# Minibinder mutations against a Bacillaceae phosphoglycerate mutase

The target was phosphoglycerate mutase from Bacillaceae.

Target sequence: MEIALIRHGKSAWVNNEPITGEEFNDWVKGYDAAGVVAEKEYDFFLVRKVSGSACLFTSHRARAIESAKHLKARGTIIQDPLFDEVDLPEIEGPTWRQPPKWWLVALRILWRFGYTNNCESIDYARARAHKAAEVLSEAAAEHGDTVLVGHGIFNRLIARELRRDGWSGKRKANTEHWSCTIYTKEESG

Starting minibinder: GEAERQAQLRELKRLYREARHEARESPALVHLFDRAYPEFRELIREHPRPGELFAFQATPAGVRQATGPLDLDEILEDTVDFVRMNLAGNPPI

Predicted complex (target, then binder):
């Protein structure tokens, strides 16, 4: 049995002007609404993995759904918010300006230390990832090779749960755009 | 134990220094780190079981919710990963 975890492509959202913390909350909404940059060509192994899968899942985010379509998804795509990326906390207070990429890192670090404002905690995200791993495992066992086009942080949480459930693969799912990390488990007799 | 607490304080300081250095050209990020570091340092210093830290967290509805224990080894590893992802053009979002 095989489960492949793919991270969506590069976001089409391009806005690098220094912004306030409140403006960053709006920046995130723009990122979430955006799709992905169409690439000139895609890795053949990636396209074959997606187009040849028995089950194909995406998150509910446009960037994941569009990425699956760019990879020549065929048949039914199961779009489910269960596979959404872990949200960043909303920020209040700071009135000075910083590039969006620095807000991203700061808020992800604060989130990992337990600072959550209007977002799920790491413990809640791990529980969601456990459910996501169960869904993917059941699909692989019932229908065959399964693919998720998902997100960098959440795919890592899923991969951790899969390995705890006896799947073999890298300890950390690859977080590069368009990356694919494969997990395998022996089929029961 | 006290040895575990001192190890956690050392790793938190290392994380703060690395993250601050990477953010050095962004005064607001430096400010956020400079504000956050003392708070987490005191949480580790005062926690009776340093491997079982709790943190205040907001729910999606904006109400803080207690979390389970903090694993500082995992937090430090993830923090470095978040910085590396961002610098490599694969932002942690």
């Amino acid at each position: 049995m095989e489960i492949a975890l793919i991270r969506h492509g590069k976001s089409a959202w391009v806005n690098n002007e220094p912004i306030t913390g409140e403006e960053f909350n709006d920046w995130v909404k723009g990122y979430d609404a955006a799709g992905v940059v169409a690439e000139k060509e895609y890795d053949f192994f990636l396209v074959r993995k997606v187009s040849g899968s028995a089950c194909l899942f995406t998150s509910h985010r446009a960037r994941a759904i569009e990425s699956a379509k760019h990879l020549k998804a065929r048949g039914t795509i199961i779009q489910d918010p269960l596979f959404d990326e872990v949200d960043l906390p909303e920020i209040e207070g700071p009135t000075w300006r910083q590039p969006p990429k620095w807000w991203l890192v700061a808020l992800r670090i604060l989130w990992r230390f337990g600072y959550t404002n209007n977002c799920e905690s790491i413990d809640y995200a791990r529980a969601r990832a456990h459910k996501a791993a169960e869904v993917l495992s059941e699909a692989a066992a019932e229908h065959g090779d399964t693919v998720l086009v998902g997100h960098g942080i959440f795919n890592r949480l899923i991969a951790r749960e899969l390995r705890r459930d006896g799947w073999s693969g890298k300890r950390k799912a690859n977080t590069e755009h368009w990356s694919c990390t494969i997990y395998t488990k022996e089929e029961s007799g | 134990g006290e040895a575990e607490r001192q190890a956690q304080l050392r790793e938190l300081k290392r994380l703060y220094r690395e993250a601050r250095h990477e953010a050095r050209e962004s005064p607001a990020l430096v400010h956020l780190f400079d504000r956050a570091y003392p708070e987490f340092r005191e949480l580790i210093r005062e926690h009776p079981r340093p491997g079982e830290l709790f943190a205040f967290q907001a729910t999606p509805a904006g109400v803080r919710q207690a979390t389970g224990p903090l694993d500082l080894d995992e937090i430090l590893e993830d923090t470095v990963d978040f910085v590396r992802m961002n610098l490599a053009g694969n932002p942690p979002i």

All structures and outcomes came from comparing predicted interfaces, and none was measured.

## Round 1

F40L, P92N and I93K were computed to be unfavorable, and the starting design remained the lead. The variant had no reliable binding mode. In the lead, F40 on helix 2 rested on target F113, while the tail residues P92 and I93 lay against target R108 and I153, and V28, Y31, L88 and L104, respectively. Burying a lysine in that largely nonpolar pocket may have been costly.

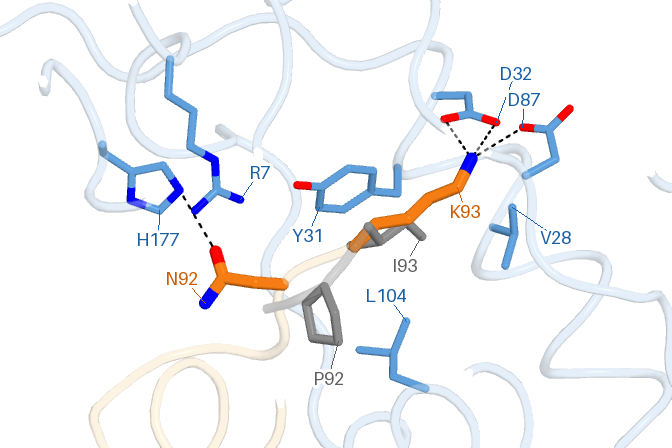
I93K and P92N near target R7, V28, Y31 and L104, with old side chains gray, new ones orange and target residues blue. Here and below, any dashes link polar atoms that lie close in one sampled model; only those that persist from model to model count as bonds in the text.

## Round 2

The combination of P60N, E77N and D78K was computed to be strongly unfavorable. P60 had made no lasting contact, but on helix 4, E77 had formed salt bridges with target R171 and K172, and D78 with target R112. Neutralizing one acid and reversing the other plausibly explained why the variant could not be placed with confidence.

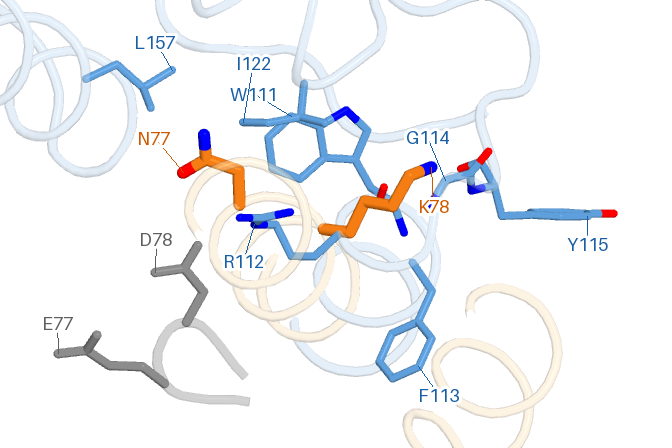
E77N and D78K, laid onto the earlier pose, with target R112, F113 and Y115.

## Round 3

L32F, F54L and I93L were computed to be favorable and became the current lead. The binder shifted on the target. Position 32 on helix 2 exchanged target A106 for F113, and position 54 on helix 3, previously without a steady partner, reached target W102. L93 kept the isoleucine's pocket contacts and backbone hydrogen bonds to target R7 and Y31. Better packing on exposed aromatic rings may have helped, though no mutation was isolated.

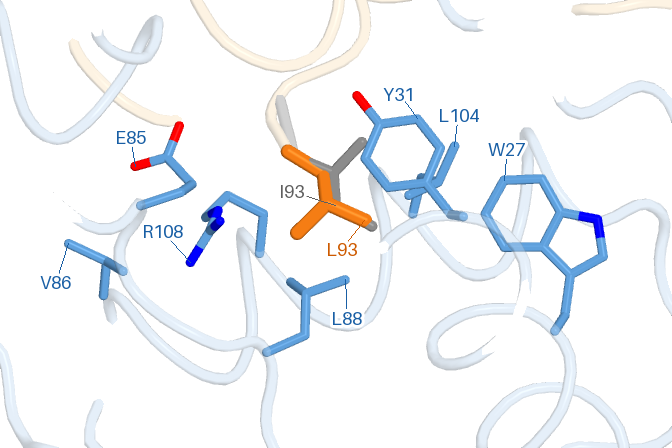
I93L among target Y31, L88 and L104.

## Round 4

V63P, D78S and M85Q came out as strongly unfavorable in the computation, leaving the pose uncertain. In the current lead, V63 lay on target F113, D78 paired with target R112, and M85 covered target I153 and T175. Proline could have disrupted helix 3, while serine removed a charge and glutamine made a nonpolar contact more polar.

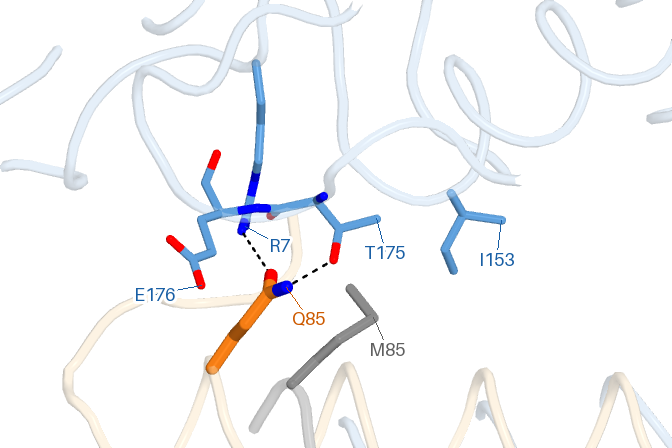
M85Q beside target I153 and T175.

## Round 5

A strongly unfavorable effect was computed for V63A, E74M and D78S. No dependable complex emerged. Alanine offered target F113 less surface than valine had, and the other mutations removed helix 4 acids: E74 had bridged to target R112 and R126, and D78 to R112. Leaving these arginines without partners was a likely cost.

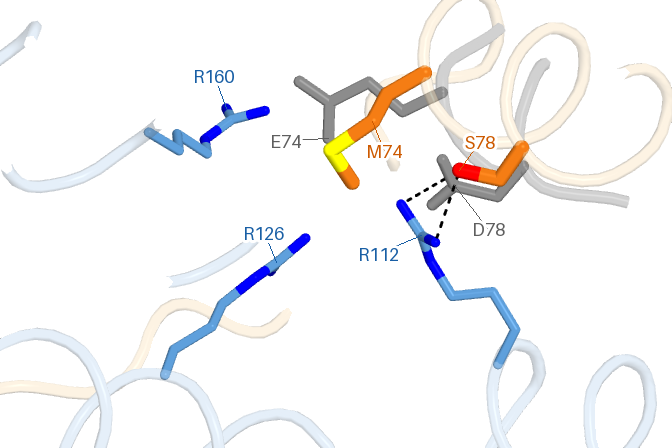
E74M and D78S with target R112, R126 and R160.

## Round 6

V63Y, D81E and G89L were also computed to be strongly unfavorable, with no trustworthy pose. Tyrosine added bulk where V63 met target F113, and leucine replaced a flexible loop glycine that had grazed target H177. D81E kept the charge that had paired with target R156 and K172 but lengthened its reach. Crowding was possible at each site, and the cause remained unresolved.

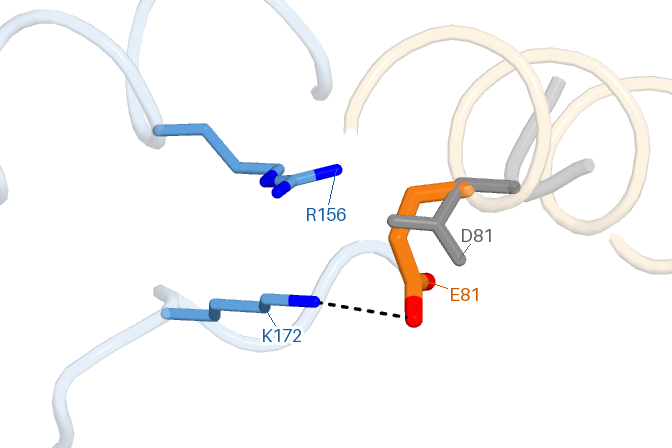
D81E beside target R156 and K172.

## Round 7

T59V alone was computed to be strongly favorable and was carried forward. T59 on helix 3 had lacked a steady contact, whereas V59 sat against target F113. Its binder neighbor A58 also gained contacts with target A106, I109 and L110. Replacing a hydroxyl with a methyl group preserved the side chain's shape and probably let the helix settle onto this hydrophobic face.

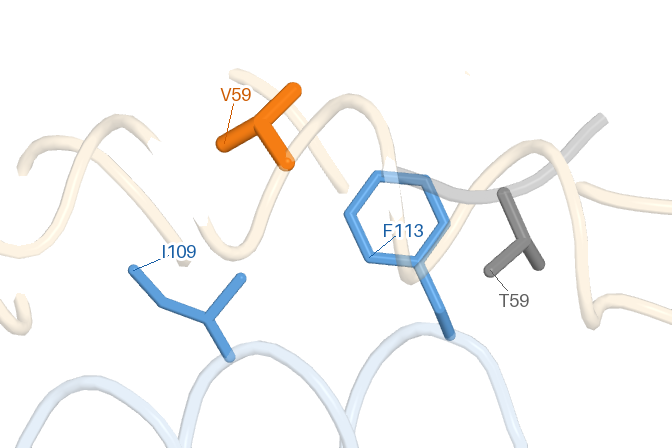
T59V near target I109 and F113, with the old binder laid onto the new pose.

## Round 8

Together, F32W, A58P and I75M were computed to be strongly unfavorable. The binder moved, with W32 leaving target F113 for W102 and I109. P58 gave up the alanine's contacts with target A106, I109 and L110 and only brushed Y124, although M75 kept target R112 and F113.

Binder V59, V63 and L70 all lost F113, and new contacts, including a salt bridge from binder R64 to target E161, did not compensate. A proline within helix 3 or the larger ring may have displaced the packing.

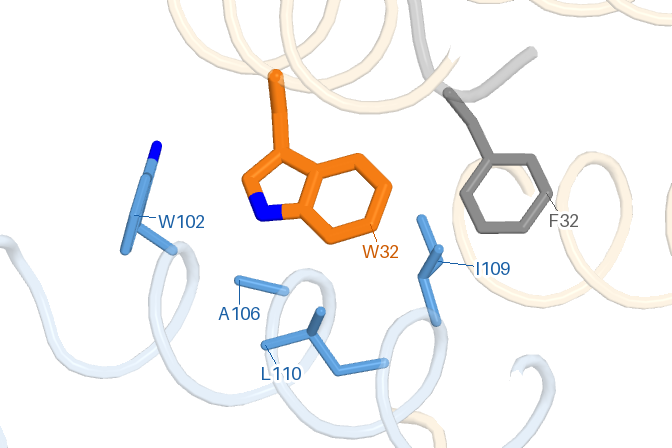
F32W with target W102, A106, I109 and L110, the old binder laid onto the new pose.

## Round 9

For A61G, E74R and P92A, the computed effect was strongly unfavorable. The variant's placement was unreliable. In the current lead, A61 skimmed target L110, E74 paired with target R112, R126 and R160, and P92 nestled among target L104, V105, R108 and I153. An arginine at 74 would be expected to repel that basic cluster, and the other mutations may have loosened helix 3 and the tail.

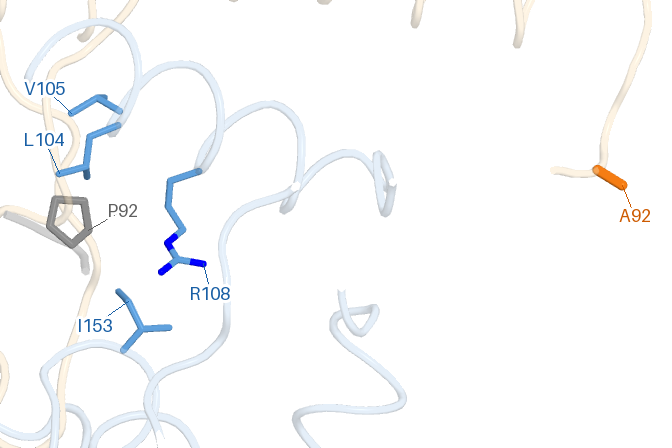
P92A, laid onto the earlier pose, among target L104, V105, R108 and I153.

## Round 10

G62A, E74H and D81W were computed to be unfavorable. A62 on helix 3 made fuller contact with target L110 and F113 than glycine had. However, H74 lost the salt bridges and hardly reached target R112, and W81 traded charge pairing with target R156 and K172 for packing on R156 and T175. The lost charges probably outweighed the added packing, even though binder D78 picked up R156.

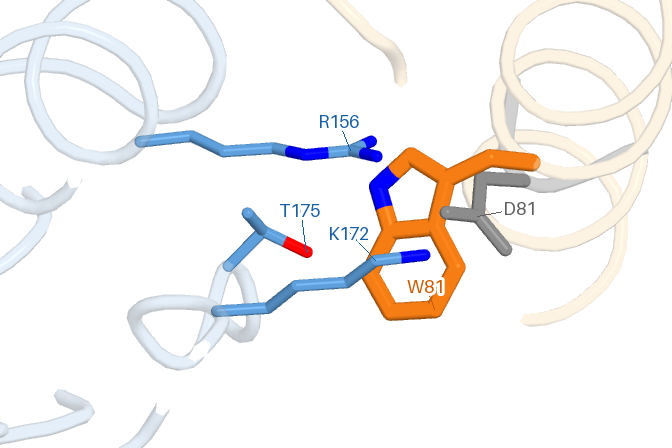
D81W with target R156, K172 and T175.

## Round 11

L54F, R84A and L93I, which restored two starting residues, were computed to be strongly unfavorable. The pose changed, and position 54 went from a light touch on target W102 to lying on F113 and G114. Binder F32 lost target F113, and binder A58 lost target A106 and I109. I93 kept its pocket and added target V28, while position 84 had no steady contact in either form. This suggested that the rearrangement around F54 was the main cost.

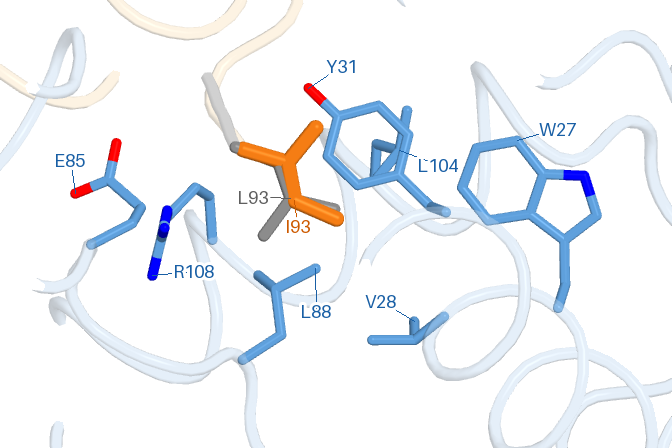
L93I among target V28, Y31, L88 and L104.

## Round 12

Q65M, T79I and N90R were computed to be about neutral, so the current lead stayed. M65 on helix 3 pressed more closely on target Y115, and I79 on helix 4 added target R112 to I109. In the tail, R90 kept target E176 but lost the asparagine's hydrogen bonds to R7 and H177. Packing gains and losses also appeared elsewhere, and the effects may have canceled.

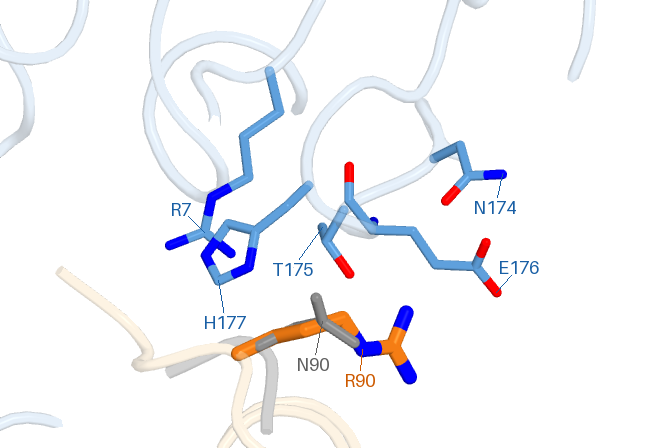
N90R near target R7, E176 and H177.

## Round 13

L70T made little computed difference and was not kept. The loop leucine had touched target F113, which threonine did not. Binder V59 also lost F113 and A58 lost target L110, while binder E52 and L53 gained target P99 and K101. The interface apparently could redistribute its packing without L70.

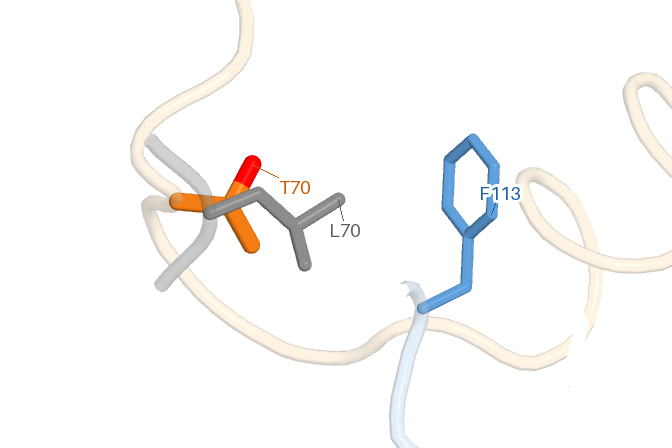
L70T beside target F113.

## Round 14

Q8L, H31R and L93M were computed to be favorable and formed the new lead. Positions 8 and 31, on helices 1 and 2, had no steady target contact before or after. M93 retained the backbone hydrogen bonds and the packing on target Y31, L88 and L104, and added V28. Flexible methionine may have filled the pocket better, although indirect effects of the other mutations could not be excluded.

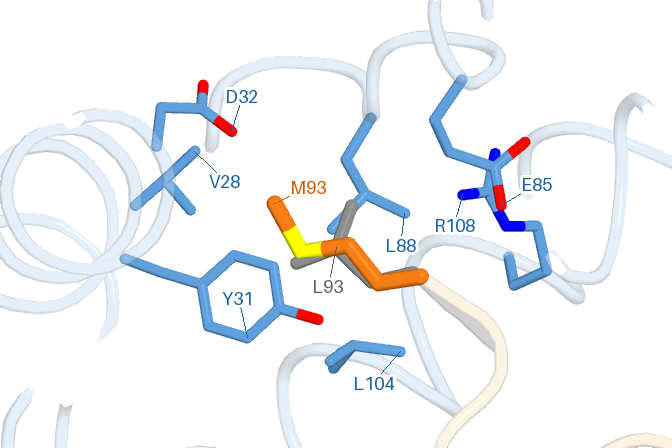
L93M among target V28, Y31, L88 and L104.

## Round 15

The computed outcome of R49K, L70V and I75F was unfavorable. K49 lost the arginine's marginal contact with target W102, and V70 lost target F113, while F75 kept the isoleucine's partners, target R112 and F113. Despite some new contacts, binder L54, V59 and N86 lost target W102, F113 and K101, respectively. Since L70T had been tolerated, the bulkier F75 was a plausible but unproven cause.

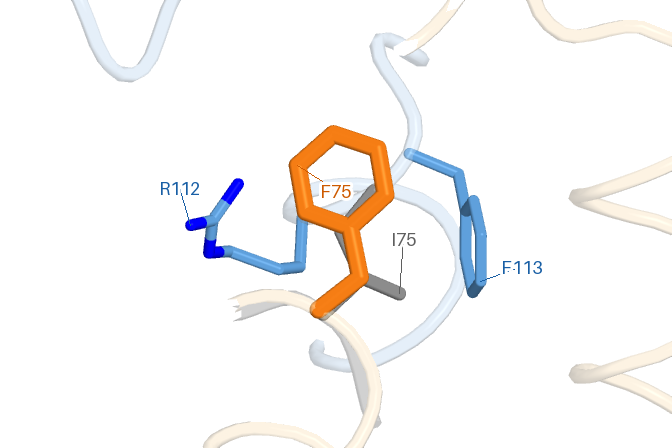
I75F against target R112 and F113.

## What the predictions favor

The best design was the round 14 lead. It carried Q8L, H31R, L32F, F54L, T59V and I93M, had a confidently predicted interface, and was computed to be far more favorable than the start.

Final minibinder: GEAERQALLRELKRLYREARHEARESPALVRFFDRAYPEFRELIREHPRPGELLAFQAVPAGVRQATGPLDLDEILEDTVDFVRMNLAGNPPM

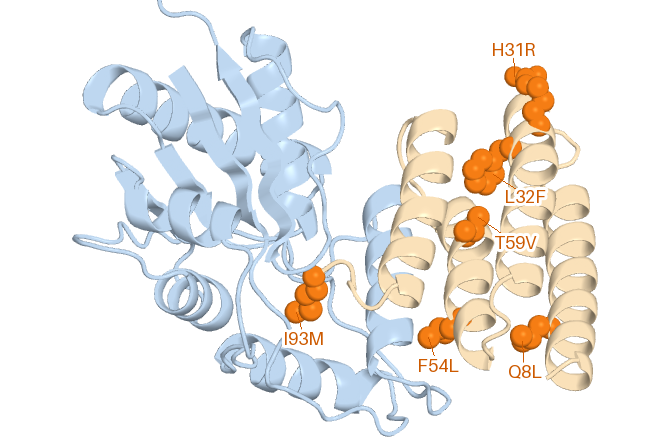
The whole final complex, with the target pale blue, the binder pale orange and side chains that differ from the start as orange spheres.

The predictions favored nonpolar coverage of the target helix from W102 to F113. Binder F32, V59, V63 and I75 surrounded target F113, L54 met W102, small A58 fitted against A106, I109 and L110, and F82 and M85 covered I153. Valine at 59 was the only gain traced to a single mutation, whereas L70 appeared dispensable.

They also favored acids on helix 4, with E74, E77, D78 and D81 facing target R112, R126, R156, R171 and K172. In the tail, they favored P92 and a hydrophobic residue at 93, methionine in the best design, with backbone hydrogen bonds to target R7, Y31 and R108.

The changes to avoid, all inferred from combined mutations, were removing or reversing those acids, introducing proline at 58 or 63, placing aromatics at 54, 63 or 75, and putting a charge into the pocket around binder position 93.